Mutating a minibinder against an AraC family regulator

The target is an AraC family transcriptional regulator from Sphingobacterium sp. CZ-2, possibly a single domain of it.

Target sequence: MEASKDTRNLKCSNIDLKIIKEIKTYLEENSHEDIHIVTLVRQFGINEFKLKTIFKQVYGITVMRYLRKCRMDRAQDMLVNTDLEIKEIAFLIGFKYAHHFSKVYQAHFHVLPKDARGHIYDNLLINKS

Starting binder: MKYLTLKEAKEILKSMSPEEREAFRPYFRRFVSALINGDDDEARAAALKLLEILRDYLGDPDDIEEFLRENPSELAYIIFRL

In silico complex, binder last:
Amino acid sequence: MEASKDTRNLKCSNIDLKIIKEIKTYLEENSHEDIHIVTLVRQFGINEFKLKTIFKQVYGITVMRYLRKCRMDRAQDMLVNTDLEIKEIAFLIGFKYAHHFSKVYQAHFHVLPKDARGHIYDNLLINKS
Amino acid sequence: MKYLTLKEAKEILKSMSPEEREAFRPYFRRFVSALINGDDDEARAAALKLLEILRDYLGDPDDIEEFLRENPSELAYIIFRL
């Protein structure tokens, strides 16, 4: 005979929510690092099921897709706000090959990395000077 | 022995004059290019040039090359900022 007050709704503790928020911030600040679910589980002391479930419930996106978004956002920020070359940016955000970076960037933003740079090397700018 | 932290390095780099930044940028670019190419001898040579520029701010920090290898993304962002 079981108690009739059996709830199936596993609550998200305030501690779990704090850890998940810390993980989101960590991804945003460290997106260039070699990050996997296993490393986050070990570093933050939250099990994989909780990590995947709570993160997606709170933020509407998986952990690893959020990491990829952070990497692309950082790449765009570098493209716009620095004079780093495309191959340098690719390396600095964790890609081994610049052409792979360009494919992922274009899939994400629907423009090539060089075009996102505000056309500094655009033939129109060179021709107008 | 002086140990360089990322926070200290970022503060120094942000405080550089335009002239100091222009002197620093080509050697840091050489360092990043050496890392991309896996050229350890060139990476070490570039790191030593960067130390020569930084010594008025930092003295002689321990293991400048290892520090630069561990933190190139955050440092590059500040150094090459428009």

All structures and changes in binding described here come from computation, not from measurement.

What happens when the binder takes V32L and L35Q? Both sit in helix 2, where Val32 rests against the target's Glu88 and Leu35 against its Phe91.

Prediction: The variant comes out ahead and becomes the parent, the design on which further mutations are made. Leu32 touches both Glu88 and Phe91, Gln35 stays against Phe91, and the binder's Tyr77 gains packing and a hydrogen bond with the target's Asn81. Leucine's longer reach may help, though the two mutations are not tested separately.

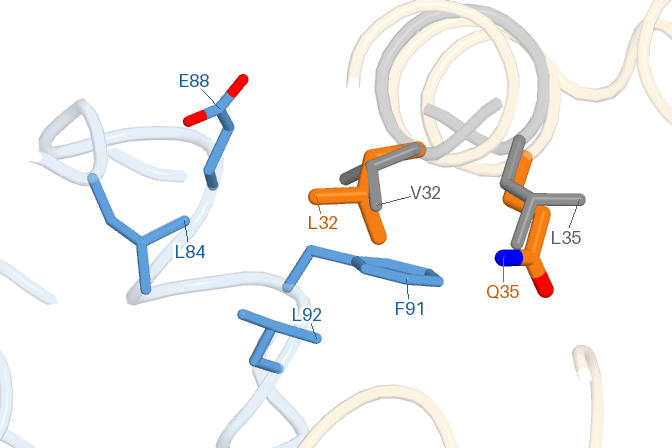
V32L and L35Q near the target's Glu88 and Phe91, with old side chains gray, new ones orange and target residues blue. Here and below, any dashes link polar atoms that lie close in one sampled model; the description keeps to bonds found in a majority of the models.

How do P72Y, A76D, Y77Q and R81Y fare together? In helix 4, Pro72 touches the target's Leu92, Ala76 its Leu84 and Leu92, and Tyr77 its Asp77, Met78, Asn81 and Thr82. Arg81, in the binder's tail, only grazes the target.

Prediction: The calculation strongly disfavors this variant and cannot place it reliably, so the parent stays. Putting a charged aspartate against leucines and removing the tyrosine ring are both plausible causes.

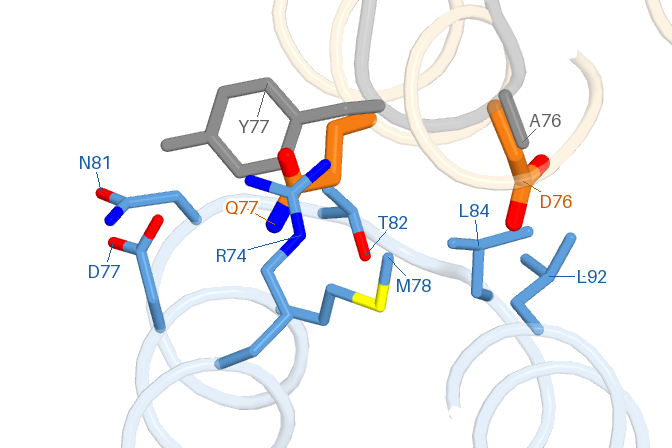
Y77Q and A76D, overlaid on the parent's pose, near the target's Asp77, Met78, Leu84 and Leu92.

What about K10R, L32V, I36V and P72I? The binder's Leu32 and Ile36 both lie against the target's Glu88 and Phe91, and Pro72 meets its Leu92. Lys10, in helix 1, has no lasting contact.

Prediction: Binding is expected to be much weaker. Val32 trades the target's Phe91 for Leu92, Val36 adds Lys87, and Ile72 adds Phe91. New salt bridges appear, but the binder's Ala76 loses the target's Leu84 and Tyr77 loses Asn81, suggesting that helix 4 sits less well.

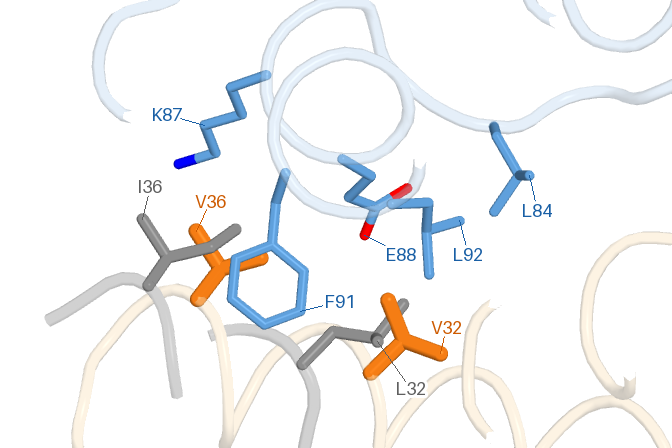
I36V and L32V beside the target's Lys87, Glu88, Phe91 and Leu92.

What do L32R, P72M, A76F and L82Y do? Leu32 touches the target's Glu88 and Phe91, while Pro72 and Ala76 share its Leu92. The binder's terminal Leu82 lies along the target's Asn81 to Asp83, with a backbone hydrogen bond to Asn81.

Prediction: This set comes out far behind, with no trustworthy bound structure. Phenylalanine may be too large for the space alanine occupies, and arginine may suit the Phe91 surface poorly.

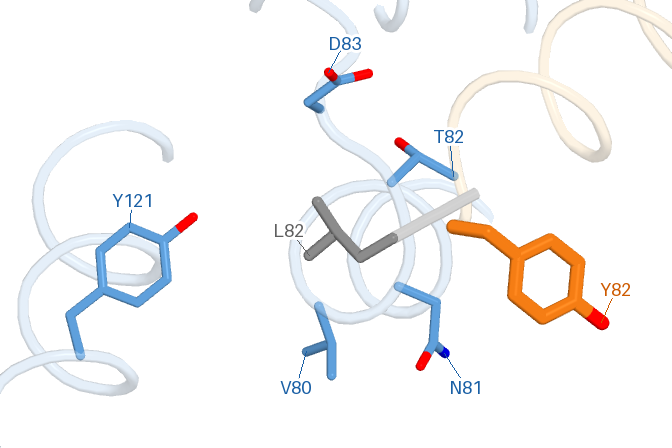
L82Y, overlaid on the parent's pose, near the target's Asn81, Thr82 and Asp83.

How does the parent respond to L32V, I36D, K49P and E66R? Leu32 and Ile36 cover the target's Glu88 and Phe91, whereas Lys49 in helix 3 and Glu66 in helix 4 make no consistent contact.

Prediction: The variant is heavily disfavored, and its position on the target is uncertain. Asp36 would bring a negative charge close to Glu88, and proline could disrupt helix 3 without ever touching the target.

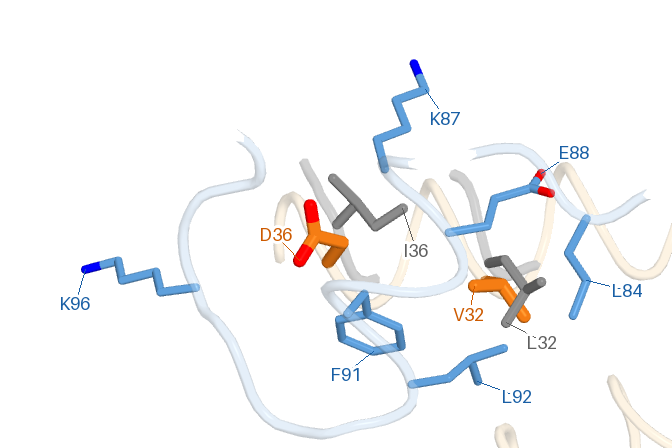
L32V and I36D, overlaid on the parent's pose, near the target's Lys87, Glu88 and Phe91.

What follows from L32V, Q35L, E65A and A76F? The first two restore the starting residues at positions that now touch the target's Phe91. In helix 4, Ala76 faces the target's Leu84 and Leu92, and Glu65 is off the interface.

Prediction: Much weaker binding is predicted, and no dependable complex emerges. Undoing the earlier gain probably contributes, as may crowding by Phe76.

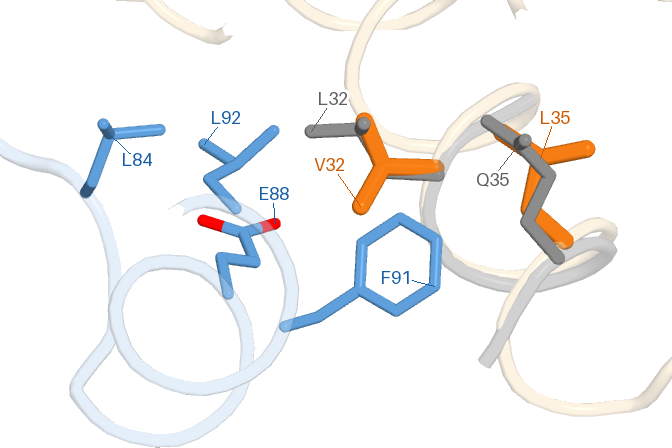
L32V and Q35L with the target's Leu84, Glu88, Phe91 and Leu92.

What is the effect of R29E, A76S, F80I and L82Q? Arg29, in helix 2, forms a salt bridge with the target's Glu88. Ala76 and Phe80, in helix 4, touch its Leu84, and the backbones of Phe80 and Leu82 bond to its Asp83 and Asn81, respectively.

Prediction: The variant falls far behind and has no well-defined placement. Glu29 would turn attraction to Glu88 into repulsion, a likely cost that cannot be separated from the other mutations.

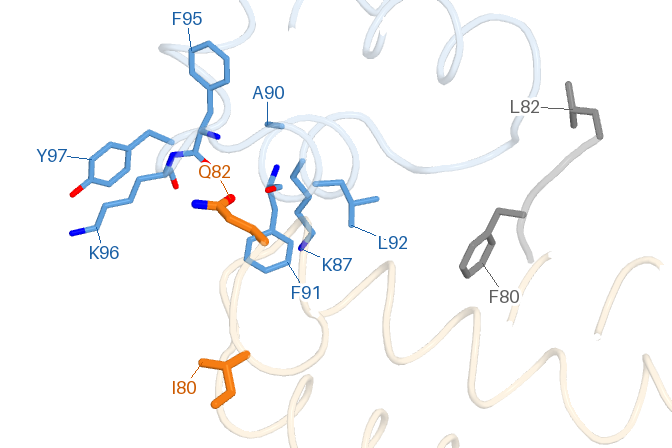
L82Q and F80I, overlaid on the parent's pose, with the target's Lys87, Phe91, Leu92 and Tyr97.

How does E20Q with L82R compare? Glu20, in helix 2, has no regular partner on the target, while Leu82 rests along the target's Asn81, Thr82 and Asp83.

Prediction: This variant is predicted to bind more tightly and becomes the parent. Arg82 keeps the backbone bond to Asn81, adds hydrogen bonds to the backbone of the target's Val80 and Thr82, and forms a salt bridge with Asp83. The binder's Arg29 also settles against the target's Glu85. The new polar contacts probably explain the gain, despite the like charge of the target's Arg117 nearby, although E20Q may contribute.

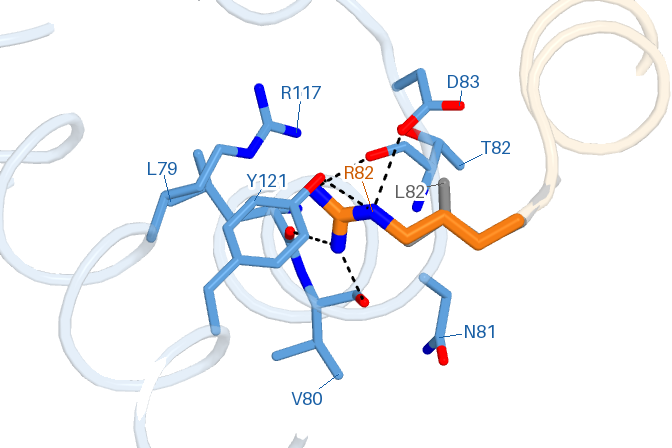
L82R among the target's Val80, Asn81, Thr82, Asp83 and Arg117.

What if S73V is combined with R82T? Ser73, in helix 4, hydrogen bonds to the target's Arg74, and Arg82 makes the contacts just described.

Prediction: The pair is strongly disfavored. Val73 touches the target's His32, Arg74 and Leu92 but has no hydroxyl for the hydrogen bond. The new threonine still bonds to the target's Asn81 but offers Asp83 no charge, and the binder's Arg29 loses the target's Glu85. The added packing seems a poor exchange for these polar contacts.

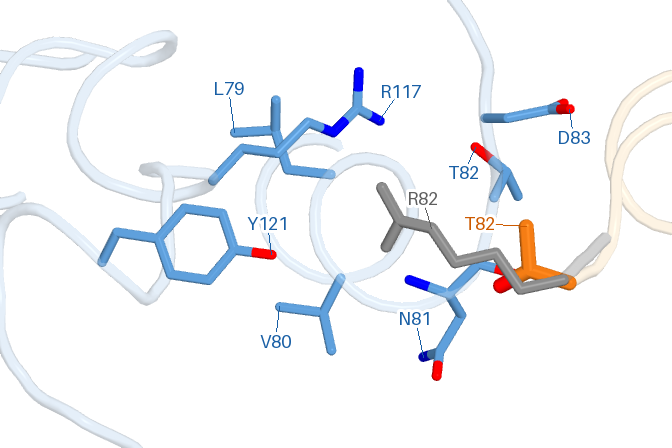
R82T near the target's Val80, Asn81, Thr82 and Asp83.

What comes of L51Q, D56S, D63G and R81M? Leu51 and Asp56 in helix 3 and Asp63 in a loop have no steady contact, and the binder's Arg81 only brushes the target's Asn81 and Thr82.

Prediction: The calculation favors the variant, and all four mutations pass into the new parent. Met81 touches the target as lightly as arginine does, and the others remain off the interface. The contacts do not explain the improvement.

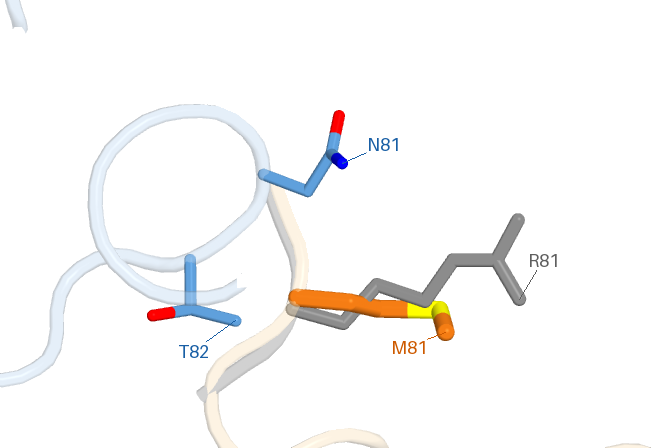
R81M beside the target's Asn81 and Thr82.

Where do Q35I and M81D leave the design? Gln35 lies against the target's Phe91, and Met81 skims its Asn81 and Thr82.

Prediction: It comes out behind the parent. Ile35 still touches Phe91, but the binder's Leu32 no longer does, and Asp81 stays at the margin. The branched isoleucine may disturb its neighbor's packing, though the added negative charge could also matter.

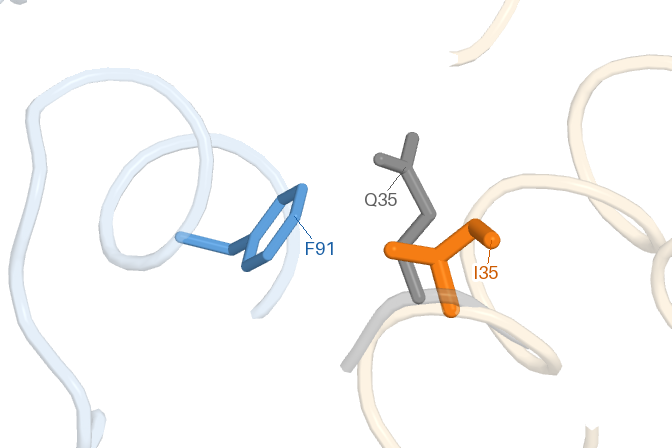
Q35I against the target's Phe91.

What do two tryptophans, I36W and S73W, bring? Ile36 touches the target's Glu88 and Phe91, while Ser73 bonds to its Arg74 and touches its Leu92.

Prediction: Modelled binding is weaker. Trp36 keeps Phe91 but exchanges Glu88 for the target's Lys87, and the binder's Leu32 also loses Glu88. Trp73 spreads over the target's His32, Arg74, Met78 and Leu92, hydrogen bonding to His32 instead of Arg74. The large rings apparently add surface at the expense of the existing fit.

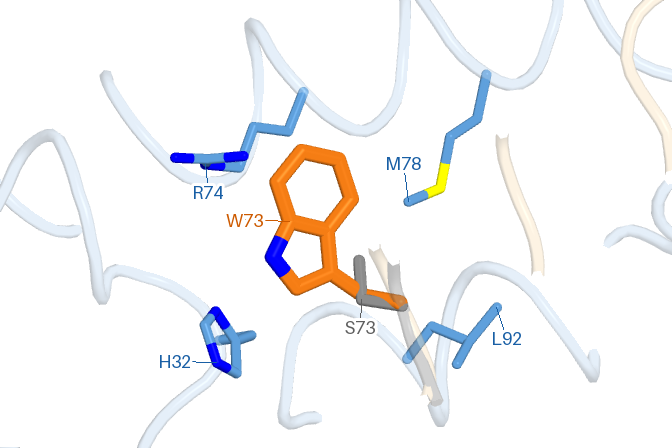
S73W among the target's His32, Arg74, Met78 and Leu92.

How do L32A and F80N affect the complex? Leu32 spans the target's Glu88 and Phe91. Phe80 leans on the target's Leu84 and pairs its backbone with that of Asp83.

Prediction: The variant lands far behind, and the calculation finds no convincing way to seat it. Both mutations remove hydrophobic surface, so helices 2 and 4 may lose support at once.

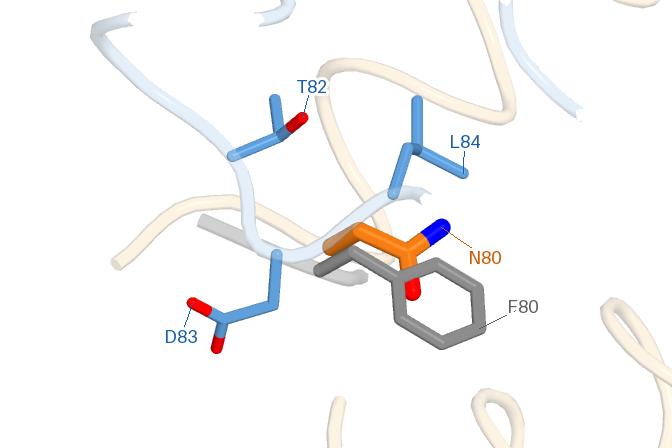
F80N near the target's Thr82, Asp83 and Leu84.

What about Y77H with R82Q? The binder's Tyr77 hydrogen bonds to the target's Asp77 and Asn81 and also covers its Met78 and Thr82. Arg82 bonds to the target's backbone and pairs with its Asp83.

Prediction: The calculation disfavors the pair. His77 retains only the bond to Asp77, while Gln82 keeps the backbone bond to Asn81 but loses arginine's other hydrogen bonds and salt bridge. A new bridge from the binder's Glu74 to the target's Arg74 seems insufficient to compensate.

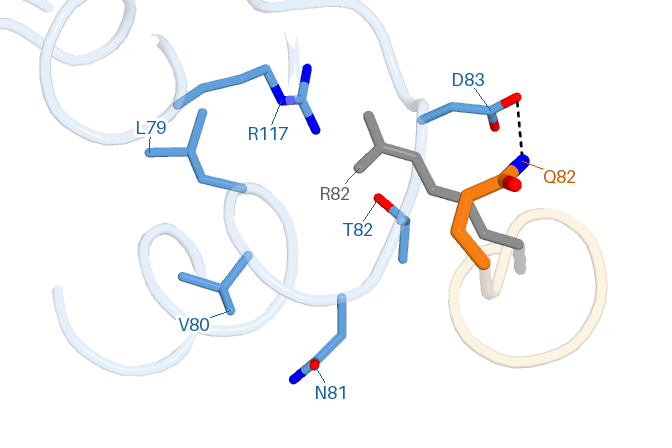
R82Q near the target's Val80, Asn81, Thr82 and Asp83.

What results from I36V and F80S? Ile36 sits on the target's Glu88 and Phe91, and Phe80 meets its Leu84 and the backbone of its Asp83.

Prediction: This variant is predicted to bind far more weakly. Val36 keeps its partners and adds the target's Lys87, and Ser80 preserves the backbone bond while touching the target's Thr82 and Leu84. The binder's Arg29 moves a salt bridge from the target's Glu85 to Asp83. Smaller side chains probably bury less nonpolar surface even when they touch the same residues.

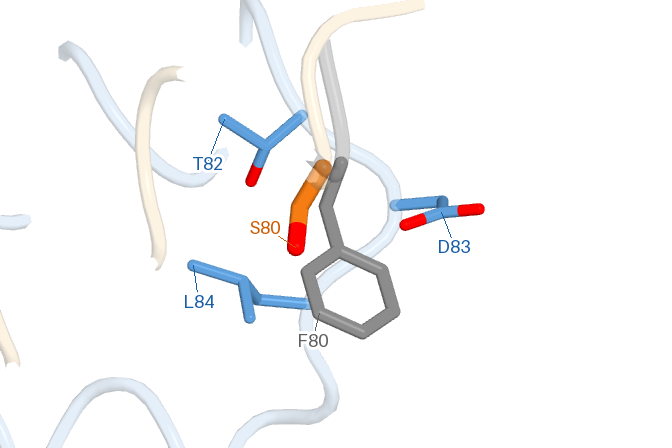
F80S beside the target's Thr82, Asp83 and Leu84.

How does a variant with L32K, I36Q, Y77L and R82E fare? Leu32 and Ile36 share the target's Glu88 and Phe91, Tyr77 bonds to its Asp77 and Asn81, and Arg82 pairs with its Asp83.

Prediction: It trails the parent by a wide margin, with no reliable binding arrangement. Likely costs include polar groups against Phe91, the missing tyrosine hydroxyl, and repulsion between the new glutamate and Asp83.

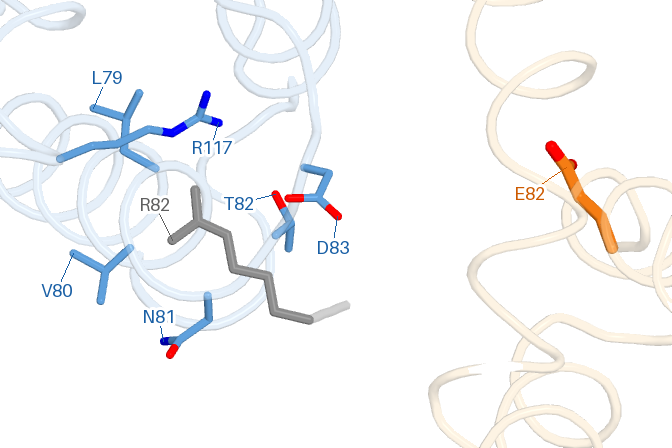
R82E, overlaid on the parent's pose, near the target's Asn81, Asp83 and Arg117.

What changes with R25Y, P72I, S73L and R82W? Arg25, in helix 2, and Arg82 both form salt bridges with the target's Asp83. Pro72 and Ser73 touch its Leu92, and Ser73 bonds to its Arg74.

Prediction: The combination is strongly disfavored. Ile72 keeps Leu92, and Leu73 reaches the target's His32 and Met78 as well but gives up the hydrogen bond. Tyr25 hardly reaches Asp83, and Trp82 has no lasting contact. Removing both positive charges from around Asp83 is a plausible cause.

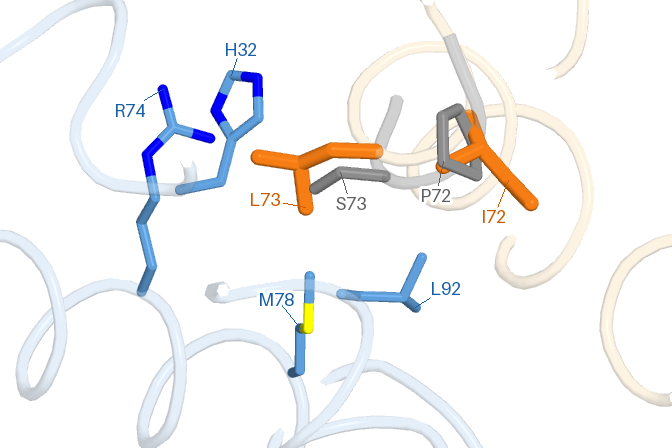
S73L and P72I near the target's His32, Arg74, Met78 and Leu92.

What do E74Q and Y77I do in helix 4? Glu74 only grazes the target's Arg74, while Tyr77 engages its Asp77, Met78, Asn81 and Thr82.

Prediction: Weaker binding is computed. Ile77 touches only Met78, Gln74 has no consistent contact, and the binder's Ser73 loses its bond to Arg74. This partly polar patch appears to need more than a hydrophobic side chain.

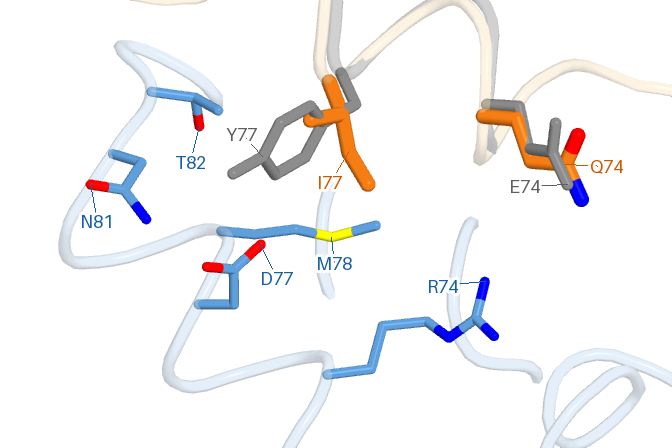
Y77I and E74Q near the target's Arg74, Asp77, Met78 and Asn81.

How do F80L and R82Y compare with the parent? Phe80 rests on the target's Leu84 and bonds to the backbone of its Asp83, while Arg82 engages the target from Val80 to Asp83.

Prediction: The variant comes out far behind. Leu80 touches the target's Thr82 and Leu84 but loses the backbone bond, and Tyr82 finds no stable partner. The binder's Arg25 also loses its bridge to Asp83. Although new salt bridges form elsewhere, the end of the binder appears to come loose.

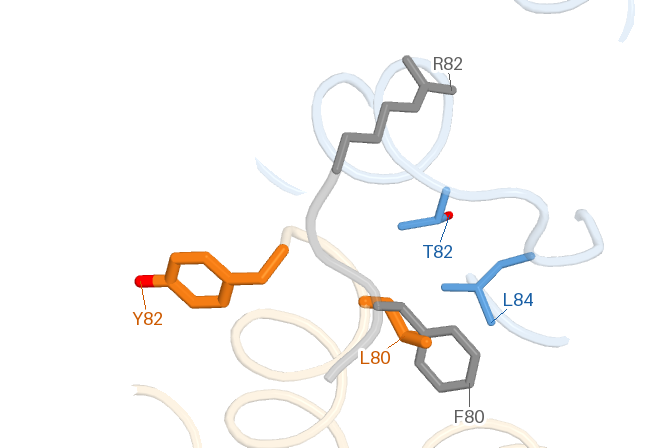
R82Y and F80L, with the parent overlaid on the variant's pose, near the target's Thr82 and Leu84.

The best design overall carries E20Q, V32L, L35Q, L51Q, D56S, D63G, R81M and L82R. It comes out far ahead of the starting binder in the prediction, and its interface is modelled with confidence.

Final binder: MKYLTLKEAKEILKSMSPEQREAFRPYFRRFLSAQINGDDDEARAAALKLQEILRSYLGDPDGIEEFLRENPSELAYIIFMR

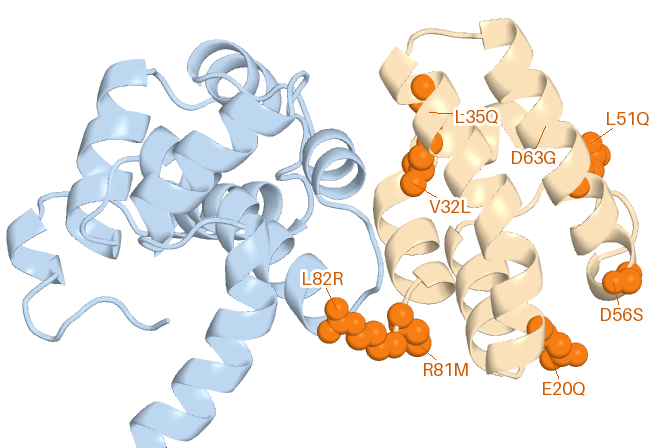
The final complex, with the target pale blue, the binder pale orange and side chains that differ from the start as orange spheres.

What does this target want from a binder? Because every variant combines mutations, preferences at single positions are inferences. On helix 2, the predictions favor medium-sized hydrophobic side chains, Leu32 and Ile36, against the target's Glu88 and Phe91, with Gln35 alongside. On helix 4, they favor compact Pro72, Ser73 and Ala76 around the target's Leu92, and the ring of Phe80 on its Leu84. Hydroxyl groups suit the polar edge, where Ser73 bonds to the target's Arg74 and Tyr77 to its Asp77 and Asn81. The binder's Arg25, Arg29 and Arg82 complement the target's acidic Asp83, Glu85 and Glu88, while backbone hydrogen bonds from binder positions 80 and 82 hold the tail.

The predictions disfavor variants that put acidic residues at binder positions 29, 36, 76 or 82, shrink 32, 36, 77 or 80, enlarge 72, 73 or 76, or replace Arg82. Above all, they favor keeping the close hydrophobic fit and the surrounding polar contacts intact together.